Tyr42 is the most distinctive residue at this site on the target, a molybdenum cofactor biosynthesis protein from an unclassified Chloroflexota bacterium. It is an aromatic ring on a strand that continues through Ala43 and Ile44. Nearby are a loop from Gly18 to Asp22 and a helix carrying Pro26, Ile29, Glu30 and Lys33.

Target sequence: MINLTASILTISDRSYAGTRPDSAGPKIIELLKTKNIAIINYAIVPDEIDLITKKLSEWINEGSSRIIFTTGGTGFAPRDNTPEATKLVIEKETPGISEYIRKKSAEITPHAILSRGISGISKTTLIINLPGSPKAACESIEFIINVLPHAVELIMEDSNSEKNH

Starting binder sequence: MLDMVEEAIQLALEEGMAYAAYAYHVLARWAVEHGDEEGLRLAYEAKRLVQKALMGAISEEEFRRRMEEYLRRYREYKERVERAQ

A model of the two together, with the target as the first chain:
Amino acid sequence: MINLTASILTISDRSYAGTRPDSAGPKIIELLKTKNIAIINYAIVPDEIDLITKKLSEWINEGSSRIIFTTGGTGFAPRDNTPEATKLVIEKETPGISEYIRKKSAEITPHAILSRGISGISKTTLIINLPGSPKAACESIEFIINVLPHAVELIMEDSNSEKNH
Amino acid sequence: MLDMVEEAIQLALEEGMAYAAYAYHVLARWAVEHGDEEGLRLAYEAKRLVQKALMGAISEEEFRRRMEEYLRRYREYKERVERAQ
Repeated sequence: MINLTASILTISDRSYAGTRPDSAGPKIIELLKTKNIAIINYAIVPDEIDLITKKLSEWINEGSSRIIFTTGGTGFAPRDNTPEATKLVIEKETPGISEYIRKKSAEITPHAILSRGISGISKTTLIINLPGSPKAACESIEFIINVLPHAVELIMEDSNSEKNH
Repeated sequence: MLDMVEEAIQLALEEGMAYAAYAYHVLARWAVEHGDEEGLRLAYEAKRLVQKALMGAISEEEFRRRMEEYLRRYREYKERVERAQ
């Protein structure tokens, strides 16, 4: 049985300011529940690099989440800085994850290529940037969910996790 | 901000229990910023309820019953806070 744990960070000026409830975070949480992934943390920060980086570092250092999903801040708007904040905390890039998300999303809409989302590893945590719309974020998770258990296994294991790899 | 918490609780009853996650996060942040211990306790109560429901420890029907009672208590709390202003 795979025991994955995740935290969800919504990056949104409007949700942070309280002008309407965040819907992306809750939809992601519901999806992850159907996949038997335990939810550890949920938070909202505005589109500010320092606040995004601070929250990511906090959860990475806490070490209770194997995966951090971010939603929002991956487009071309001036305050879309989630990939830049994510780069400041990751130690190893994992570009195949983000490339696959864009590829599969582009089969649905050509606008998917406008995502600047990235993914990477910091300590024992995998960080994955998701689009801000609830639908796109959930689709993105569905595209990659099947490789996440193995990805986490590789991150957590030392030299004995794969016999000769 | 307290009105948004109430809206999120209503969404948890109408649209899906995970909206209570937004509710407790926003309430907890507001309560810490204002030094409001009662608000923080209410936020953690909602957090525990959502966690039980997401883990399957209580049914959706039981979640709705408890969240409806929680909404009534939250409204009383909100009214007290707003009257103190």

The binder was an 85-residue helical miniprotein. Its first helix met the target's loop, its second crossed the middle of the site, and its third reached Ile29 and Lys33. Every edit was made to the binder's running best, initially the starting design. All structures and binding effects here were predicted by computation, not measured.

## Variant 1: position 22

The first edit put phenylalanine in place of Tyr22, on the second helix. The tyrosine lay against the target's Pro21, Asp22, Tyr42 and Ile44 and hydrogen-bonded to the backbone of Ser15.

The predicted effect was neutral, and the starting design stayed. Phenylalanine kept all four packing partners but had no hydroxyl for the hydrogen bond, suggesting that the ring did most of the work in this design.

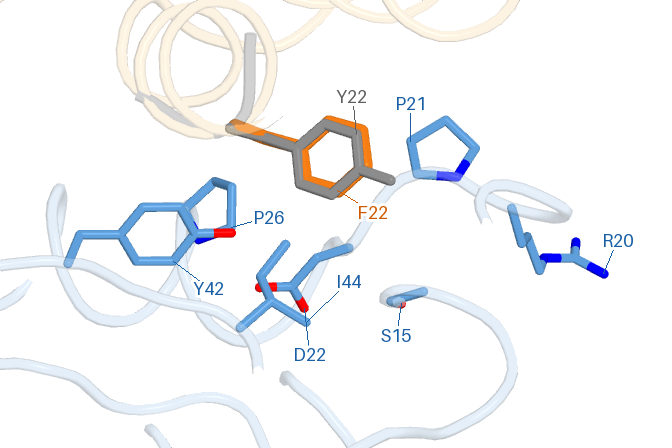
Phenylalanine in place of Tyr22, with the old side chain gray, the new one orange and target residues, including Ser15, Pro21 and Tyr42, blue. The close-ups each come from a single predicted structure, whose polar contacts are dashed; the discussion ignores those that don't recur across predictions.

## Variant 2: position 4

Isoleucine went in place of Met4, which reached from the first helix to the target's Gly18, Thr19, Arg20 and Pro21.

This edit was expected to enhance affinity greatly, and it entered the running best. Ile4 touched the same loop, minus Thr19, so added contacts could not explain the gain. A branched side chain is less flexible than methionine and may have paid less to settle against the loop.

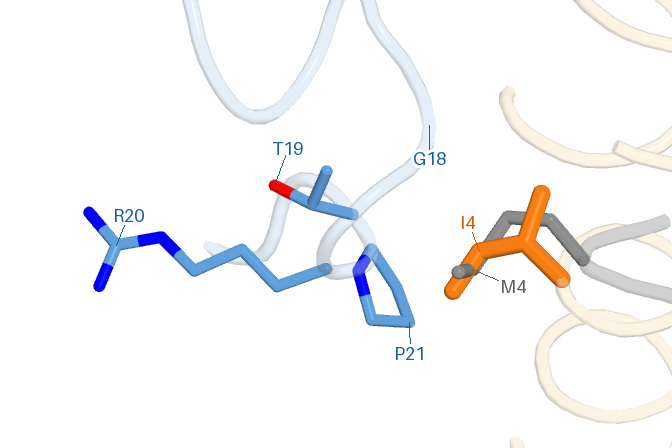
Isoleucine in place of Met4, beside the target's Gly18, Thr19, Arg20 and Pro21.

## Variant 3: positions 22 and 36

This variant combined phenylalanine in place of Tyr22 with serine in place of Asp36. In the running best, Tyr22 now hydrogen-bonded to the target backbone at both Ser15 and Arg20, and also packed against Ser15. Asp36, in a binder loop, had no lasting contact with the target.

The pair was expected to make a weaker binder and was dropped. Phe22 lost both hydrogen bonds and the Ser15 packing, while Ser36 stayed clear of the target. The missing hydroxyl was the likelier cause, though this variant did not isolate it.

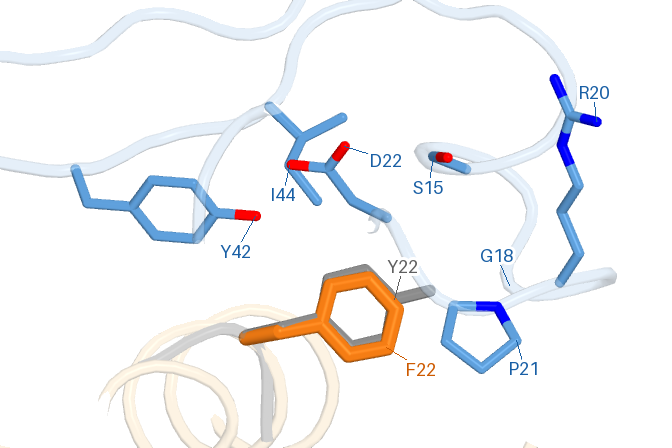
Phenylalanine in place of Tyr22, near the target's Ser15, Arg20, Pro21 and Tyr42.

## Variant 4: position 19

Next came tryptophan in place of Tyr19, a second-helix residue resting on the target's Ser23 and Pro26.

By the model, this variant was far less likely to bind, and it was set aside. The complex could not be placed with confidence, leaving no reliable contacts to interpret. The larger double ring may have been awkward to fit at the start of the target's helix.

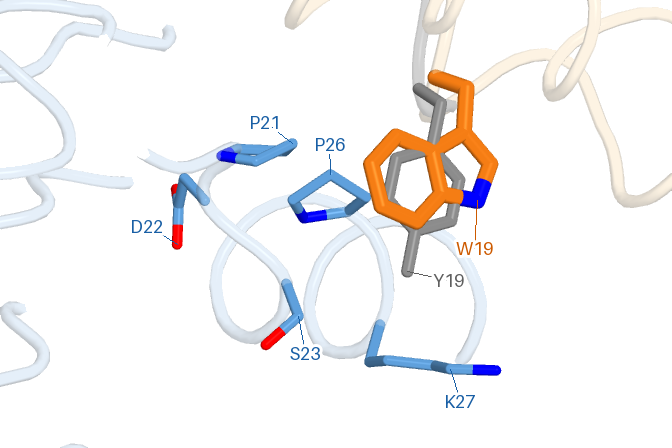
Tryptophan in place of Tyr19, with the target's Ser23, Pro26 and Lys27.

## Variant 5: positions 17 and 19

Proline in place of Met17 accompanied tryptophan in place of Tyr19. The backbone of Met17 hydrogen-bonded to the target's Glu30, and Tyr19 covered Ser23 and Pro26.

The predicted effect was strongly negative, so neither edit was kept. Proline, which has no backbone NH to donate, lost the Glu30 bond. Trp19 kept the tyrosine's partners, added Lys27 and Glu30, and hydrogen-bonded to the latter. The binder's Ala53 also gained a backbone bond to the target's Lys33. However, Ile4 came off the target's Arg20 and Pro21, and Glu7 off Pro21. The binder seemed to have shifted toward the target's helix at the loop's expense.

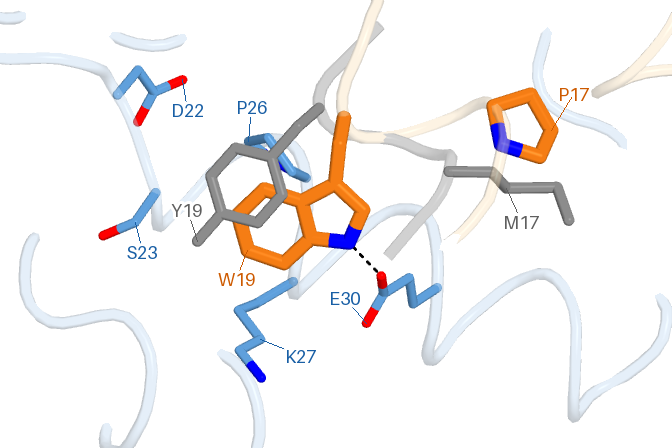
Tryptophan in place of Tyr19 and proline in place of Met17, near the target's Pro26, Lys27 and Glu30.

## Variant 6: position 54

On the third helix, tyrosine went in place of Leu54, which touched the target's Ile29 and Lys33.

The edit was expected to reduce affinity sharply and was not carried forward. Tyr54 touched the same two residues, so the contacts left the loss unexplained. Possibly a long, rigid ring fitted this surface less well than a compact aliphatic side chain.

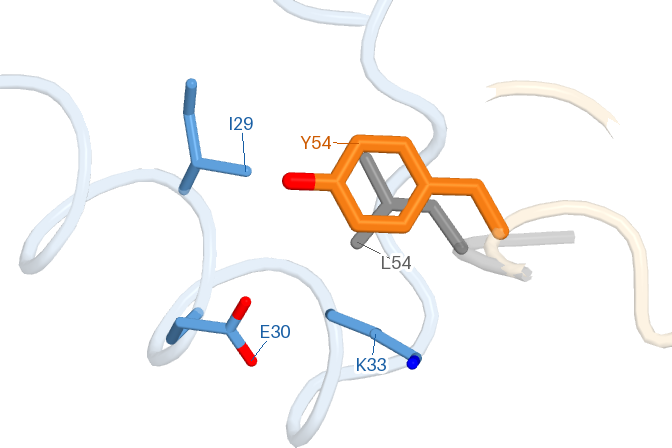
Tyrosine in place of Leu54, beside the target's Ile29, Glu30 and Lys33.

## Variant 7: positions 21 and 51

Here the edits were leucine in place of Ala21 and phenylalanine in place of Gln51. Ala21, on the second helix, touched the target's Tyr42, while Gln51, on the third, made no consistent contact.

The result was expected to be a stronger binder and became the running best. Leu21 offered Tyr42 a larger nonpolar side chain, and Phe51 reached the target's Ile40. Elsewhere, the binder's Glu15 formed a salt bridge with the target's Lys27, and His25 moved its hydrogen bond from the target backbone at Ile44 to Tyr42. Covering more hydrophobic surface probably helped, but neither edit could be credited alone.

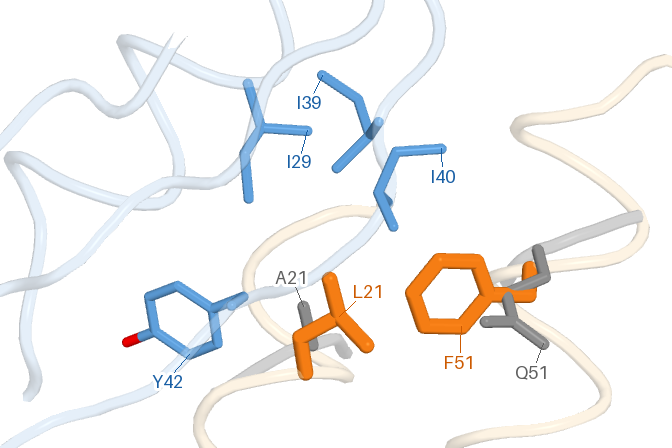
Leucine in place of Ala21 and phenylalanine in place of Gln51, with the target's Ile29, Ile39, Ile40 and Tyr42.

## Variant 8: positions 19 and 22

Phenylalanine in place of Tyr19 was paired with glutamine in place of Tyr22. The first tyrosine lay on the target's Ser23 and Pro26; the second spanned the loop and strand, bonding to Ser15 and Arg20.

The model made binding much less likely, and both tyrosines stayed. Phe19 kept its packing partners. Gln22 bonded to the target's Asp22 backbone but lost both original hydrogen bonds and the packing on Ser15 and Ile44. The binder's His25 switched its bond back to Ile44. The visible losses pointed to position 22, although the Tyr19 hydroxyl may also have mattered.

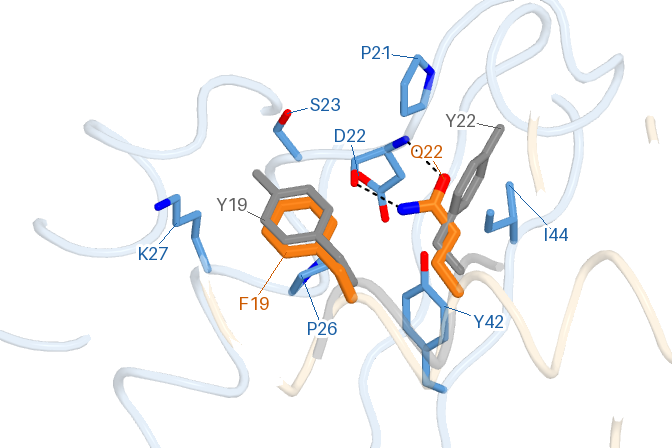
Glutamine in place of Tyr22 and phenylalanine in place of Tyr19, near the target's Asp22, Pro26, Tyr42 and Ile44.

## Variant 9: position 53

Proline went in place of Ala53, a third-helix residue that only grazed the target's Lys33.

A large reduction in affinity was expected, and the edit was discarded. Pro53 made no stable contact, and neighbouring Leu54 lost its hold on Lys33. Proline interrupts helical hydrogen bonding, so it probably distorted the segment presenting Leu54.

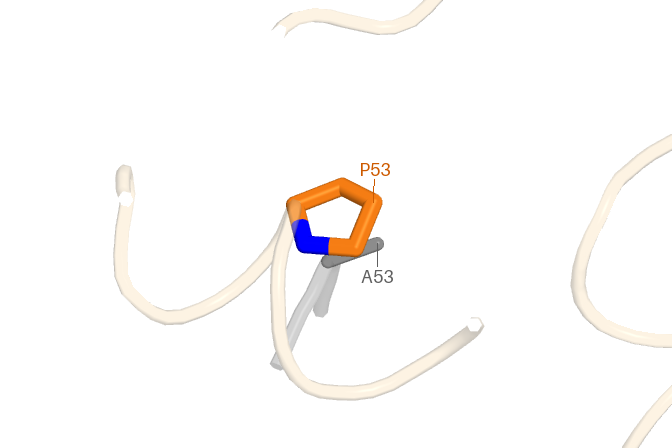
Proline in place of Ala53, with no target residue near enough to be drawn.

## Variant 10: position 18

This variant had threonine in place of Ala18. The alanine sat against the target's Pro26, Ile29 and Glu30, with a backbone hydrogen bond to Glu30.

It was expected to be a much weaker binder, so alanine remained. Thr18 kept the packing partners and bonded to the Pro26 backbone, and the binder's Leu21 reached Ile29. But the Met17 bond to the target's Glu30 and the Glu15 salt bridge to Lys27 disappeared, and His25 again traded Tyr42 for Ile44. A branched side chain in this close fit may have nudged the whole helix.

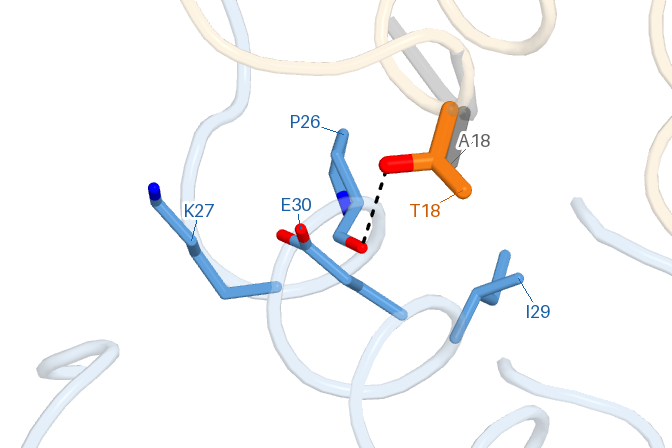
Threonine in place of Ala18, against the target's Pro26, Ile29 and Glu30.

## Variant 11: position 22

Phenylalanine in place of Tyr22 was tried alone on the current running best, where the tyrosine bonded to the target's Ser15 and Arg20 backbone.

The predicted effect was negative, and tyrosine was retained. The ring still met Pro21, Asp22, Tyr42 and Ile44, but both bonds and the Ser15 packing were gone. The same edit had been neutral in the starting design, so the hydroxyl apparently mattered more once it had two partners.

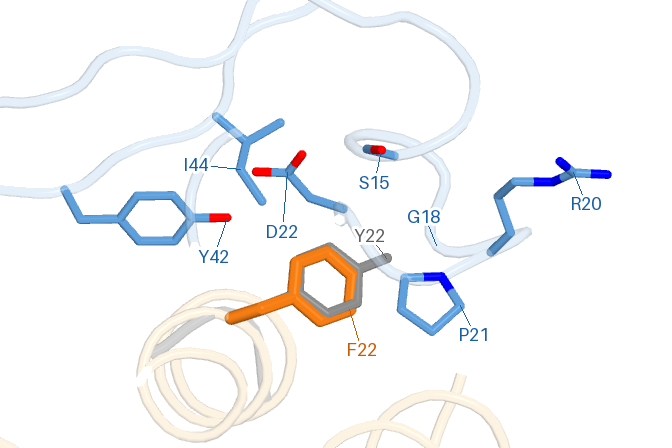
Phenylalanine in place of Tyr22, among the target's Ser15, Arg20, Tyr42 and Ile44.

## Variant 12: position 25

Glutamate went in place of His25, which lay against the target's Tyr42 and Ala43 and hydrogen-bonded to the Tyr42 backbone.

By the model, this variant was more likely to bind, and it took over as the running best. Glu25 kept both packing partners without the hydrogen bond, so the contacts did not account for the gain. Glutamate favors helices more than histidine does and could have paired with the binder's Arg29, one turn away, perhaps steadying the helix.

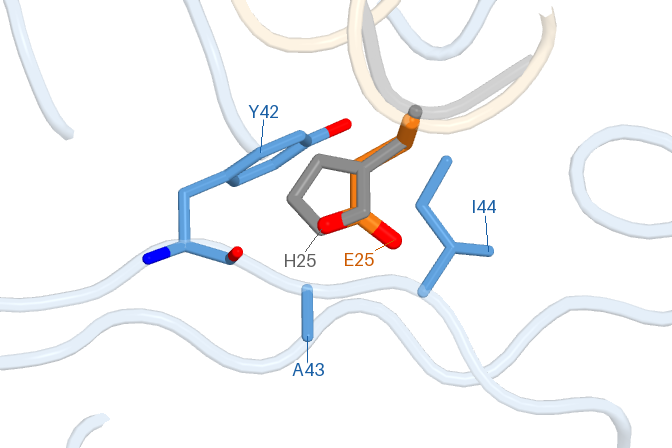
Glutamate in place of His25, beside the target's Tyr42, Ala43 and Ile44.

## Variant 13: positions 15 and 22

The edits were aspartate in place of Glu15 and methionine in place of Tyr22. Glu15, on the first helix, by now only brushed the target's Lys27, while Tyr22 retained its packing and both hydrogen bonds.

Together they were expected to reduce affinity, and neither was kept. Asp15 formed a salt bridge with Lys27, and the binder's Glu25 gained packing and a backbone bond at the target's Ile44. Met22, however, lost both hydrogen bonds and contact with Ser15 and Ile44. The new polar contacts probably could not make up for the tyrosine.

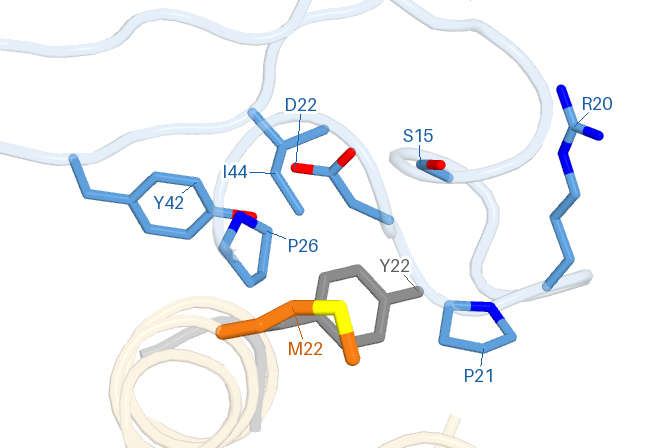
Methionine in place of Tyr22, near the target's Pro21, Asp22 and Tyr42.

## Variant 14: positions 1 and 22

Leucine in place of Met1 came with phenylalanine in place of Tyr22. Met1, at the binder's tip, touched the target's Ala17, and Tyr22 linked its loop and strand as before.

This was expected to be a weaker binder, leaving the running best unchanged. Leu1 moved to the target's Gly18, while Phe22 lost both hydrogen bonds and the Tyr42 contact. The result resembled that of the phenylalanine edit in variant 11, so the leucine's own effect remained unclear.

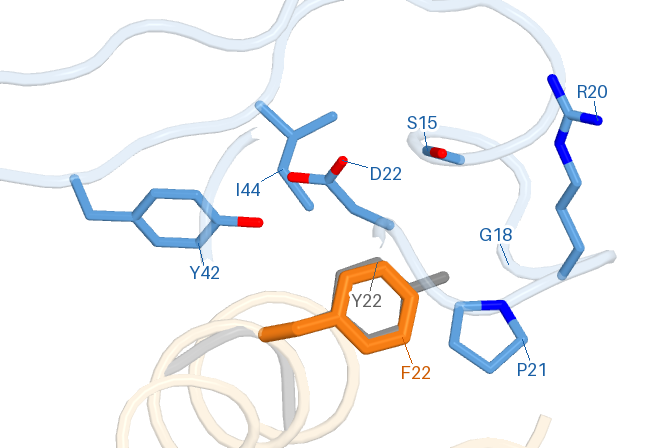
Phenylalanine in place of Tyr22, with the target's Ser15, Pro21, Tyr42 and Ile44.

## Variant 15: position 11

Serine went in place of Leu11, which packed from the first helix onto the target's Pro21.

The predicted effect was negative, and leucine stayed. Ser11 no longer held contact with the target, although the binder's Ile4 picked up Thr19. A short polar side chain probably left part of the nonpolar proline ring uncovered.

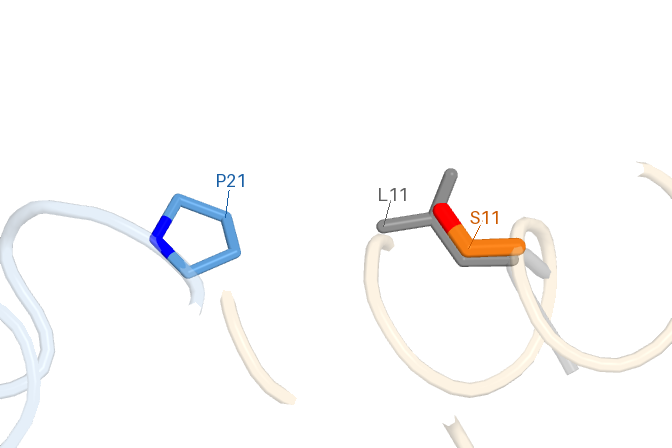
Serine in place of Leu11, near the target's Pro21.

## Variant 16: positions 18 and 22

Glycine in place of Ala18 was combined with glutamine in place of Tyr22. Ala18 sat against the target's Pro26, Ile29 and Glu30, and Tyr22 bonded to Ser15 and Arg20.

The variant was less likely to bind, by the model, and was not adopted. Gly18 hardly reached its three partners, and Gln22 again exchanged the tyrosine's bonds for one to Asp22, losing Ser15 and Ile44. New contacts from the binder's Met17, Leu21 and Glu25 to the target's Lys33, Ile29 and Ile44, respectively, evidently did not compensate. Either edit could have caused the loss.

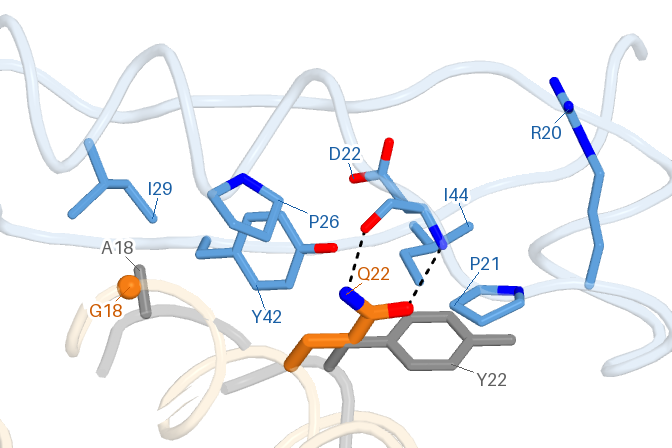
Glutamine in place of Tyr22 and glycine in place of Ala18, near the target's Asp22, Pro26, Ile29 and Tyr42.

## The overall best

The best design was variant 12, carrying Ile4, Leu21, Glu25 and Phe51. It was expected to be a much stronger binder than the start, and its interface was modelled with confidence.

Final binder sequence: MLDIVEEAIQLALEEGMAYALYAYEVLARWAVEHGDEEGLRLAYEAKRLVFKALMGAISEEEFRRRMEEYLRRYREYKERVERAQ

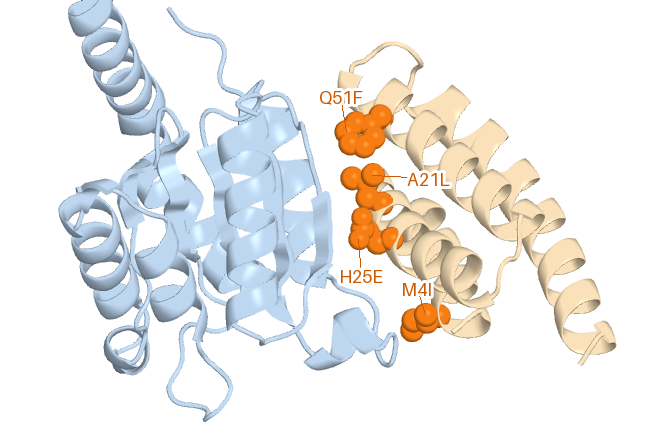
The final complex, with the target pale blue, the binder pale orange and the side chains that differ from the start as orange spheres.

The predictions favored nonpolar cover for the target's loop, with the binder's Ile4 against Gly18, Arg20 and Pro21, and Leu11 on Pro21. At the centre they favored tyrosine at binder position 22, its ring reaching the target's Tyr42 and Ile44 and its hydroxyl bonding to the loop-side backbone at Ser15 and Arg20.

Against the target's helix, the preferred binder residues were a small alanine at 18, tyrosine at 19 and leucine at 54. On the strand side, the predictions favored Glu25 and the Leu21 and Phe51 pair, with Phe51 finally resting on the target's Ile39. The binder's Arg29 bonded to the target's Tyr16 backbone in both the starting and final designs but was never varied.

The predictions argued against extra bulk at binder positions 18, 19 and 54, a small polar residue at 11, proline in the contacting helices, and giving up Tyr22 for new hydrogen bonds or salt bridges.